Fitting an antibody to the helical face of FliT

A lone tryptophan, the only one in the chain, stands out on the surface discussed here. It belongs to the flagellar protein FliT from a Rhodocyclaceae bacterium, and the binder is an antibody Fv with a heavy and a light chain. Numbering simply runs along each chain as shown, not by an antibody scheme.

Target, FliT: MPGSDLLHRFEDMATVSRRMVEAAQANAWDELLSLNDDLVRQREAIAALPPTGAAQLPIPQQARIGTLIREMQGHDHRIREVVGPMRDSLRDLLARKDRSLDLDRTYGAFRQSR

Starting binder, heavy then light chain: VH: QVQLVQSGAEVKKPGSSVKVSCKASGGTFLLYLISWVRQAPGQGLEWMGWIFHIFDVANYAQKFQGRVIITADESSNTAYMELNSLKSEDTAVYYCAKNKSGSGNLLDVLKGFALGIWGQGTMVTVSS VL: DIVLTQTPLSLPVSLGDQASISCRSSQSLLYSDGNTYLHWYLQKPGQSPKLLIYKVSNRASGVPDRFSGSGSGTDFTLKISRVEAEDLGVYFCSQGTSIFGITFGAGTKLELK

In silico complex, binder last:
Amino acid sequence: MPGSDLLHRFEDMATVSRRMVEAAQANAWDELLSLNDDLVRQREAIAALPPTGAAQLPIPQQARIGTLIREMQGHDHRIREVVGPMRDSLRDLLARKDRSLDLDRTYGAFRQSR
Amino acid sequence: QVQLVQSGAEVKKPGSSVKVSCKASGGTFLLYLISWVRQAPGQGLEWMGWIFHIFDVANYAQKFQGRVIITADESSNTAYMELNSLKSEDTAVYYCAKNKSGSGNLLDVLKGFALGIWGQGTMVTVSS
Amino acid sequence: DIVLTQTPLSLPVSLGDQASISCRSSQSLLYSDGNTYLHWYLQKPGQSPKLLIYKVSNRASGVPDRFSGSGSGTDFTLKISRVEAEDLGVYFCSQGTSIFGITFGAGTKLELK
């Protein structure tokens, strides 16, 4: 497998990963989920390549891939930091779930936010 | 393309437990809301609960509260449903399913209003 | 709990017929966000259920346009304009959100006369 194809795939993954951080920070959750599916498809394309492909690349390209992997690991950490505070909000909502909360959600917020 | 693949059929004795797995490919459970639904032979569908892995939050139908534990393992990209104190009426096909994502802000996405992708099902037979 | 009542429970048809399946809710399904979380699934023999229609009238990906959903409040309908052999099976309506859970109707079996 040509080395430029493997490096290009890692560069594409890193680009998607960076856009995921931006989507999380912008509270653009539908975009975050769409980008996640794209990232997984990219990872699966990498996993389908021969296992020895990266080791056959020139040393500078191997180093670049390592940098991209580390960058994406940092993005994953950042995303978890951004979404982490929402866990308590979700748990609080579930703890207060009753019929009046469901009815308020049906009518109150819709009428008030016009 | 996201796919959900479940563990194989199981035969259990009353009073025991079963743990069914659901492995994702083409996506990760980290950002997904995953539900578990069962169907007794010749019967309708019964929702059991869900997990939202990134928040480490699970929620259960009242009927199953205290008997069901839904978990996920990020490293294996696998969700699990464990049902304890099995009875013969727990004989059913057990499905995992991914909720269809909403659009817009996080609250809309978290509503999890439809089951868009289903696993193949796992038959659990409880017999003495 | 919200109860969904489907009628009929069994619907014998000939291929090419129009078919209509009703789902009635014990309470309004209109939420404060303006959405109605009422969905339809088809379970073909020996298969997992598949999502057909979400939020009353939206067809899921790959679902033919001969399927349509309609309704509001407590009364909902799934229509099939021309039944084909691959449409046979059990149709379920469902309602709910992840917060309060999901409930299903008992199902309507679409079968050949």
């Amino acid at each position: 497998m040509p080395g430029s194809d493997l490096l290009h795939r890692f560069e594409d993954m890193a680009t998607v990963s960076r856009r995921m951080v931006e989507a999380a920070q912008a509270n653009a959750w539908d975009e975050l989920l769409s980008l996640n599916d794209d990232l997984v498809r990219q990872r699966e394309a990498i996993a389908a390549l021969p296992p020895t492909g990266a080791a056959q690349l020139p040393i500078p390209q191997q180093a670049r891939i390592g940098t991209l992997i580390r960058e994406m690991q940092g993005h994953d950490h950042r995303i978890r930091e951004v979404v982490g505070p929402m866990r308590d909000s979700l748990r609080d909502l579930l703890a207060r779930k009753d019929r009046s909360l469901d009815l308020d959600r049906t009518y109150g917020a819709f009428r008030q936010s016009r | 393309q996201v796919q959900l693949v479940q563990s194989g059929a199981e035969v259990k004795k009353p009073g025991s437990s079963v743990k069914v797995s659901c492995k994702a490919s083409g996506g990760t459970f980290l950002l997904y809301l995953i539900s578990w639904v069962r169907q007794a032979p010749g019967q309708g569908l019964e929702w059991m609960g869900w997990i939202f892995h990134i928040f480490d939050v699970a929620n259960y139908a009242q009927k199953f509260q205290g008997r069901v534990i839904i978990t996920a393992d990020e490293s294996s990209n696998t969700a699990y449903m464990e049902l304890n104190s099995l009875k013969s009426e727990d004989t059913a096909v057990y499905y995992c399913a991914k909720n269809k994502s909403g659009s817009g802000n996080l609250l809309d996405v978290l509503k999890g209003f439809a089951l868009g992708i289903w696993g193949q099902g796992t038959m659990v037979t409880v017999s003495s | 709990d919200i109860v969904l009542t489907q009628t009929p429970l069994s619907l014998p048809v000939s291929l090419g017929d129009q078919a209509s399946i009703s789902c009635r809710s014990s309470q309004s399904l209109l939420y404060s966000d303006g959405n109605t979380y009422l969905h339809w699934y088809l379970q073909k023999p020996g298969q997992s259920p598949k999502l057909l229609i979400y939020k009353v009238s939206n067809r899921a990906s790959g679902v033919p346009d001969r399927f349509s959903g309609s309704g509001s409040g407590t009364d909902f309908t799934l229509k099939i304009s021309r039944v084909e052999a691959e449409d046979l099976g059990v149709y379920f309506c469902s309602q709910g959100t992840s917060i309060f859970g999901i409930t299903f109707g008992a199902g309507t079996k679409l079968e050949l006369k």

The tryptophan is target W29. Around it lie helices offering leucines (L32, L33, L90, L93, L94), other greasy residues (V83, M86) and a scatter of charge (D30, D37, E44, R80, R87, R91, D104). In the starting design, heavy L106 and V109 packed against W29, while heavy L31 sat on L32, L33 and N36. Heavy F55 and V57 covered the L90 region, heavy Y32 hydrogen-bonded to D37, and light I99 rested on L93. All structures and outcomes below are computed: each effect is a structure prediction model's judgment of the interface, with no experiment behind it.

The first design joined heavy T28N + N105G and was compared with the starting binder. Engagement of the target by this variant intensified in the prediction, and it became the current lead. T28 had lightly touched target N36 and V40; N28 touched V40 and R43 instead. Position 105 stayed in light contact with N27 and W29 despite losing its side chain. Light I99 also reached L94, while light F100 let go of D98. These small shifts do not clearly explain the gain.

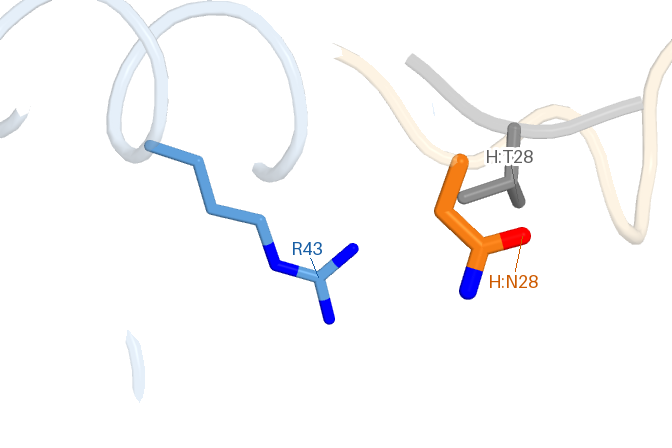
Heavy T28N near target R43, with the old side chain in gray, the new one in orange, target residues in blue, and the old binder laid onto the new pose. The close-ups each come from a single predicted structure, whose polar contacts are dashed; the description keeps to bonds found in a majority of the models.

The second design carried heavy G104A + G105L. Predicted scoring against the target placed it far below the current lead, which stayed in place. In the lead, G104 exchanged backbone hydrogen bonds with W29 and D30, and G105 brushed N27 and W29. For the variant, the model gave no pose reliable enough to read. Perhaps the added side-chain bulk did not suit this close stretch, though the two mutations cannot be separated.

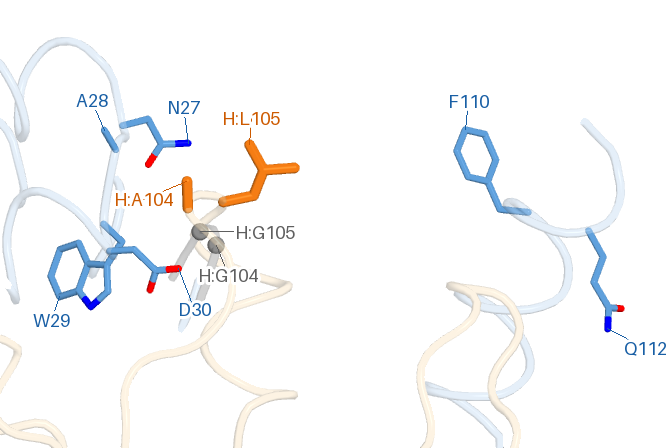
Heavy G104A and G105L near target N27, W29, D30 and F110.

The third design combined heavy L31K + N59R with light S32R. The predicted outcome was a large loss of binding to the target, and the current lead stood. L31 had packed on W29, L32, L33 and N36, N59 on L94, and light S32 lay near D104. No trustworthy placement emerged for the replacements. A likely contributor is lysine's positive charge, a poor match for the leucines beneath position 31.

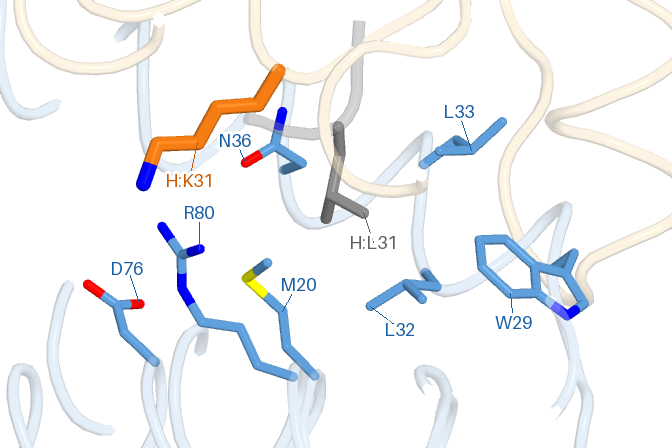
Heavy L31K near target W29, L32, L33 and N36, with the variant laid onto the earlier design's pose.

The fourth design brought together heavy Y32W + G104V + G105W. Per the model, binding relative to the current lead moved sharply downward, so the lead was kept. Y32 had lightly touched D37, G104 had held its backbone hydrogen bonds to W29 and D30, and G105 had skimmed N27 and W29. Again the variant's contacts could not be read with confidence. Extra bulk at the two glycines may have been hard to accommodate, but the tryptophan at 32 may have mattered too.

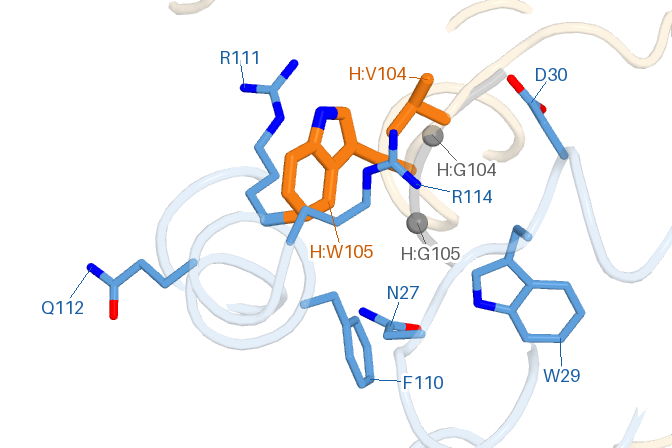
Heavy G104V and G105W near target N27, W29, D30 and F110.

The fifth design held heavy G104S + L106I and light F100G. With these mutations adopted, the binder was predicted to bind the target more loosely, and the current lead remained. S104 still grazed N27, W29 and D30 but no longer formed the glycine's hydrogen bonds. I106 kept W29 and M86, added V83, and gained a backbone hydrogen bond to N27. Light position 100 had no steady contact before or after. The lost bonds at 104 may have outweighed what I106 gained.

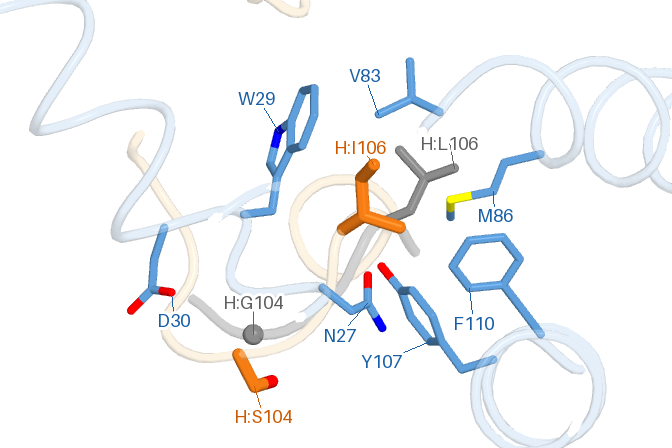
Heavy G104S and L106I near target N27, W29, D30, V83 and M86.

The sixth design paired heavy Y32D + G105Y with light S32F. When compared with the current lead, it produced much looser predicted binding, and the lead did not change. Y32 had been beside D37, G105 beside N27 and W29, and light S32 beside D104. The variant's own contacts were too uncertain to interpret. One plausible reason for the loss is that D32 would bring a negative charge towards the negative D37.

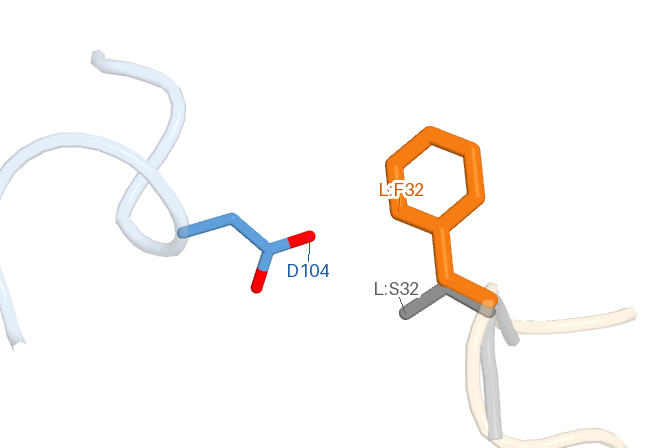
Light S32F near target D104, with the variant laid onto the earlier design's pose.

The seventh design joined heavy G27A + L31F + V57I + L107A. Engagement of the target by this variant intensified in the prediction, making it the new current lead. F31 kept L32, L33 and N36 and added M20 and I79, though it gave up W29. I57 kept L90 and R91 and added R87. A107 exchanged F110 for L103 and Y107, and A27 lightly touched D37 and V40. The larger side chains at 31 and 57 probably covered more of the greasy surface, but no single mutation can claim the gain.

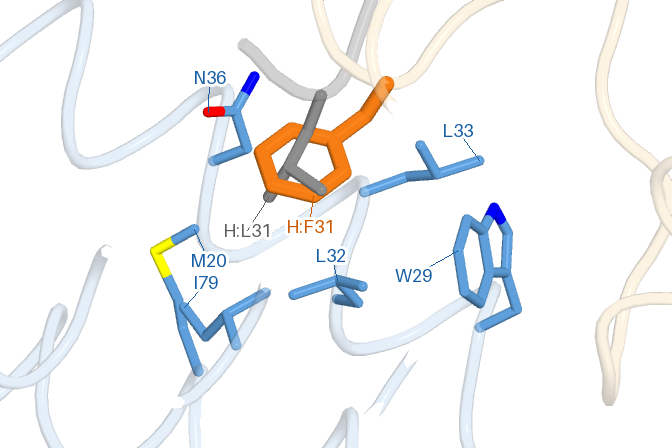
Heavy L31F near target M20, L32, L33, N36 and I79.

The eighth design combined heavy I57D with light D33A + F100N. Predicted scoring against the target placed it far below the current lead, which was retained. I57 had packed on R87, L90 and R91, light F100 on R99, and light D33 had sat near the like-charged D104. No dependable contacts were available for the variant. An aspartate could in principle pair with the arginines, but it would give up the greasy cover over L90, which may be the greater cost.

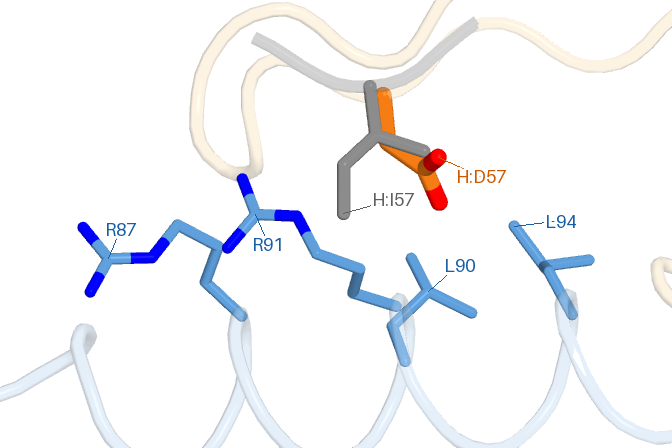
Heavy I57D near target R87, L90, R91 and L94, with the variant laid onto the earlier design's pose.

The ninth design carried heavy N59D + S101W + L110V. The predicted outcome was a loss of binding to the target, and the current lead stayed. D59 kept L94 and formed a salt bridge with K97, but it also came near the like-charged D98. W101 packed on L33, which S101 had only grazed. V110 lost L103 and Y107, and heavy F55 lost W29. The shorter valine may have left a gap that the new contacts did not repay.

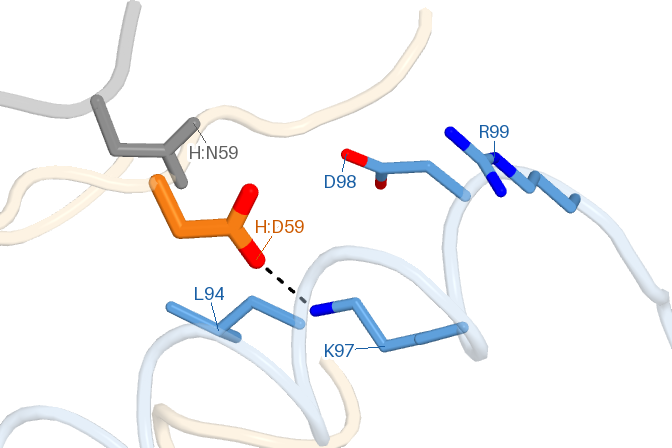
Heavy N59D near target L94, K97, D98 and R99.

The tenth design held heavy F31I + F52L + I57V. Per the model, binding relative to the current lead moved sharply downward, so the lead was unchanged. I31 kept L33 and N36 but lost M20, L32 and I79. L52 lost its packing on W29, and V57 lost R87. Heavy D56 gained a salt bridge with R91, and heavy I54 gained V83. All three new side chains are smaller than those they replaced, and the thinner greasy cover probably hurt.

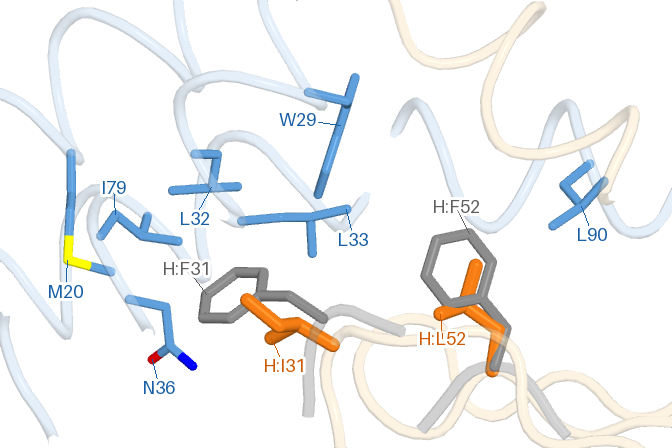
Heavy F31I and F52L near target M20, W29, L32, L33 and I79.

The eleventh design paired heavy S101F with light I99V + F100R. With these mutations adopted, the binder was predicted to bind the target about as before, and the current lead was kept. F101 packed on L33. Light V99 held L93 and L94 but lost L103, and light R100 lost the phenylalanine's contact with R99. Heavy F55 also came away from W29. Gains and losses may have roughly cancelled.

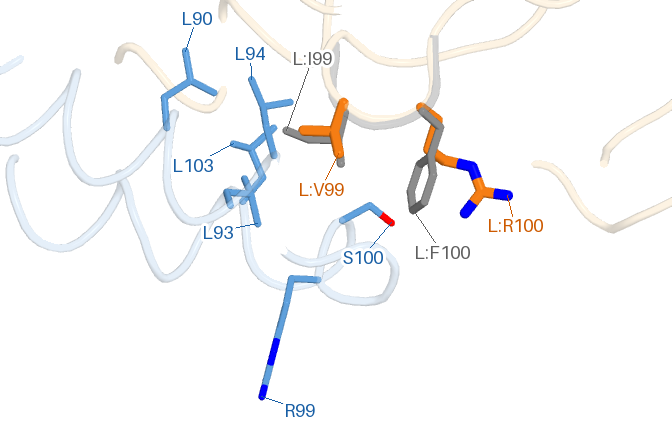
Light I99V and F100R near target L93, L94, R99 and L103.

The twelfth design brought together heavy I54Y and light Y31E. When compared with the current lead, it produced roughly equivalent predicted binding, and the lead was not replaced. Y54 still packed on R80 and added a backbone hydrogen bond to it. Light E31 lost the hydrogen bond that Y31 had made to the backbone of L103. Elsewhere, heavy E74 lost its salt bridge with R80, while heavy N28 gained a hydrogen bond to N36. This looks like another trade of contacts.

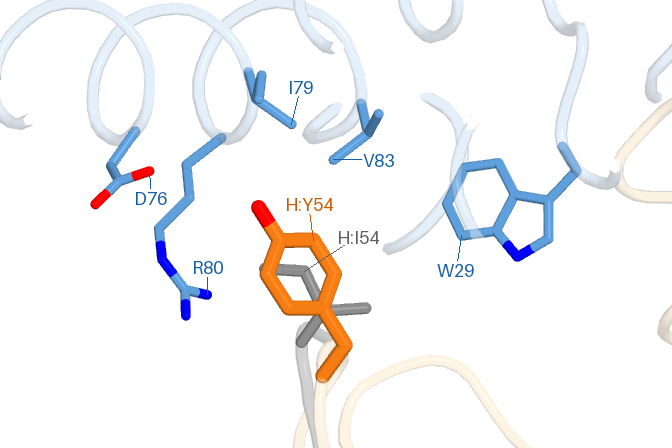
Heavy I54Y near target W29, I79, R80 and V83.

The thirteenth design combined heavy I54Q + N59D. Engagement of the target by this variant waned markedly in the prediction, and the current lead held. Q54 lost R80 and only grazed V83. D59 gave up L94 for a salt bridge with R99. Heavy F31 also lost I79, and heavy L30 lost R80. Replacing greasy contact with polar groups at both positions may have cost more than the new salt bridge returned.

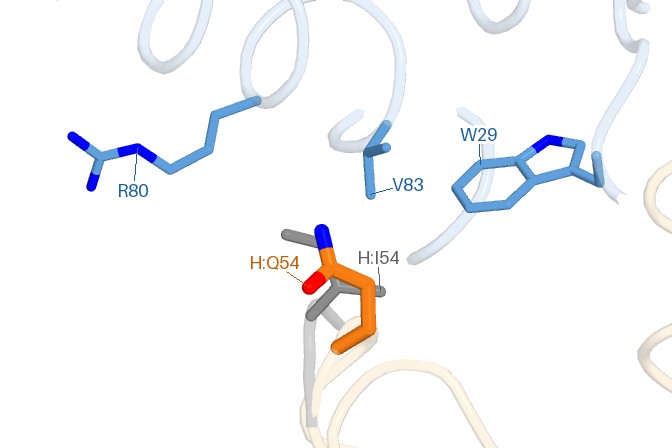
Heavy I54Q near target W29, R80 and V83.

The fourteenth design joined heavy L30F + Y32Q + F55L + G104I. Predicted scoring against the target placed it far below the current lead, which stayed as it was. F30 still packed on R80. Q32 lost the hydrogen bond to D37 and most of its contact with L33, L55 lost W29 and L90, and I104 lost the backbone hydrogen bonds to W29 and D30. The loss of these polar and greasy contacts together fits the result, without showing which mattered most.

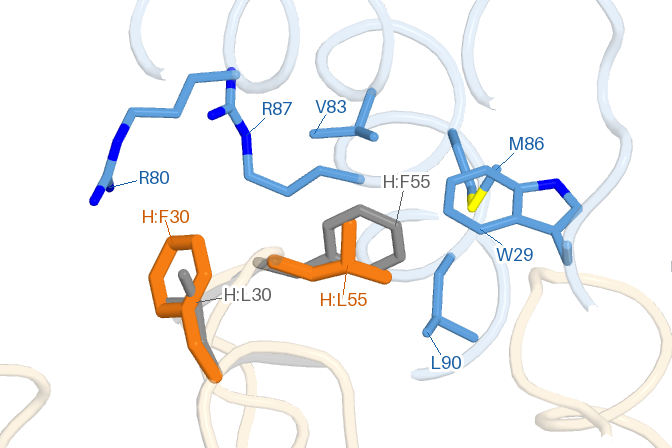
Heavy L30F and F55L near target W29, R80, V83, M86 and L90.

The fifteenth design carried heavy S101G + V109F and light I99L. The predicted outcome was a gain in binding to the target, and it became the current lead. F109 kept W29 and added L33. Light L99 kept L93 and L94, exchanged L103 for Y107, and gained a backbone hydrogen bond to Y107. G101 gave up only a light touch on L33. Heavy L30 lost R80 and heavy F55 lost W29. The larger, aromatic F109 probably helped, though its share cannot be isolated.

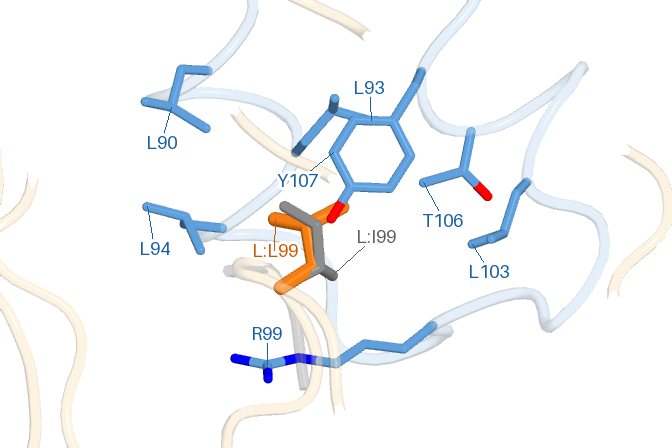
Light I99L near target L93, L94, L103 and Y107.

This last design was the best overall, predicted to bind far better than the starting binder. It carries heavy G27A, T28N, L31F, V57I, S101G, N105G, L107A and V109F, and light I99L.

Final binder, heavy then light chain: VH: QVQLVQSGAEVKKPGSSVKVSCKASGANFLFYLISWVRQAPGQGLEWMGWIFHIFDIANYAQKFQGRVIITADESSNTAYMELNSLKSEDTAVYYCAKNKGGSGGLADFLKGFALGIWGQGTMVTVSS VL: DIVLTQTPLSLPVSLGDQASISCRSSQSLLYSDGNTYLHWYLQKPGQSPKLLIYKVSNRASGVPDRFSGSGSGTDFTLKISRVEAEDLGVYFCSQGTSLFGITFGAGTKLELK

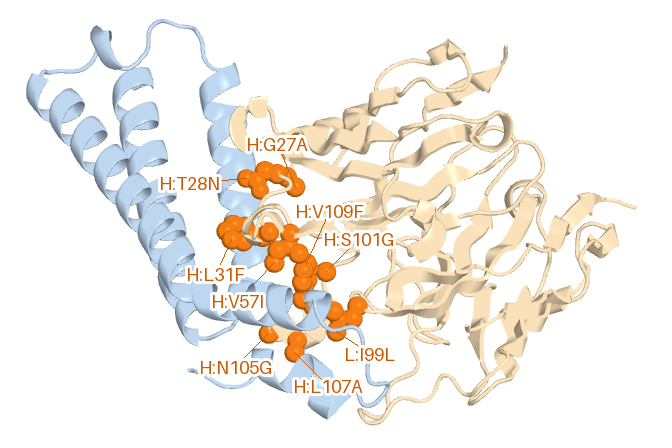
The whole final complex, with the target in pale blue, the binder in pale orange, and the side chains that differ from the start as orange spheres.

What does this target want from a binder? The predictions favor broad greasy cover around W29 and the neighboring leucines. At heavy 31 they favor phenylalanine: designs with lysine or isoleucine there fell well short, though always alongside other mutations. Phenylalanine also seems to suit heavy 52, 55 and 109, and leucine heavy 106 and 110. At heavy 57, isoleucine looks better than aspartate or valine, with the same caution.

Heavy 104 is best left as glycine. Alanine, serine, valine and isoleucine all appeared in weaker designs, and the glycine's backbone hydrogen bonds to W29 and D30 are a reasonable explanation. Glycine also looks suitable at heavy 105, where every larger replacement accompanied a large predicted loss. Heavy Y32, which contacts L33 and D37, is worth keeping, since tryptophan, aspartate and glutamine all came with large losses.

Some places appear more forgiving. Heavy 54 accepted tyrosine without a clear change, but glutamine came with a large loss. Light 99 favors a greasy side chain, with leucine the best seen, and light 31 tolerated glutamate in the one design that tried it. The predictions advise against placing charge over the leucines, shrinking the greasy side chains, or trusting a new salt bridge to pay for lost packing: aspartate at heavy 59 formed one in two designs, and both fell short. Because mutations were always made in groups, these are leanings to test one at a time.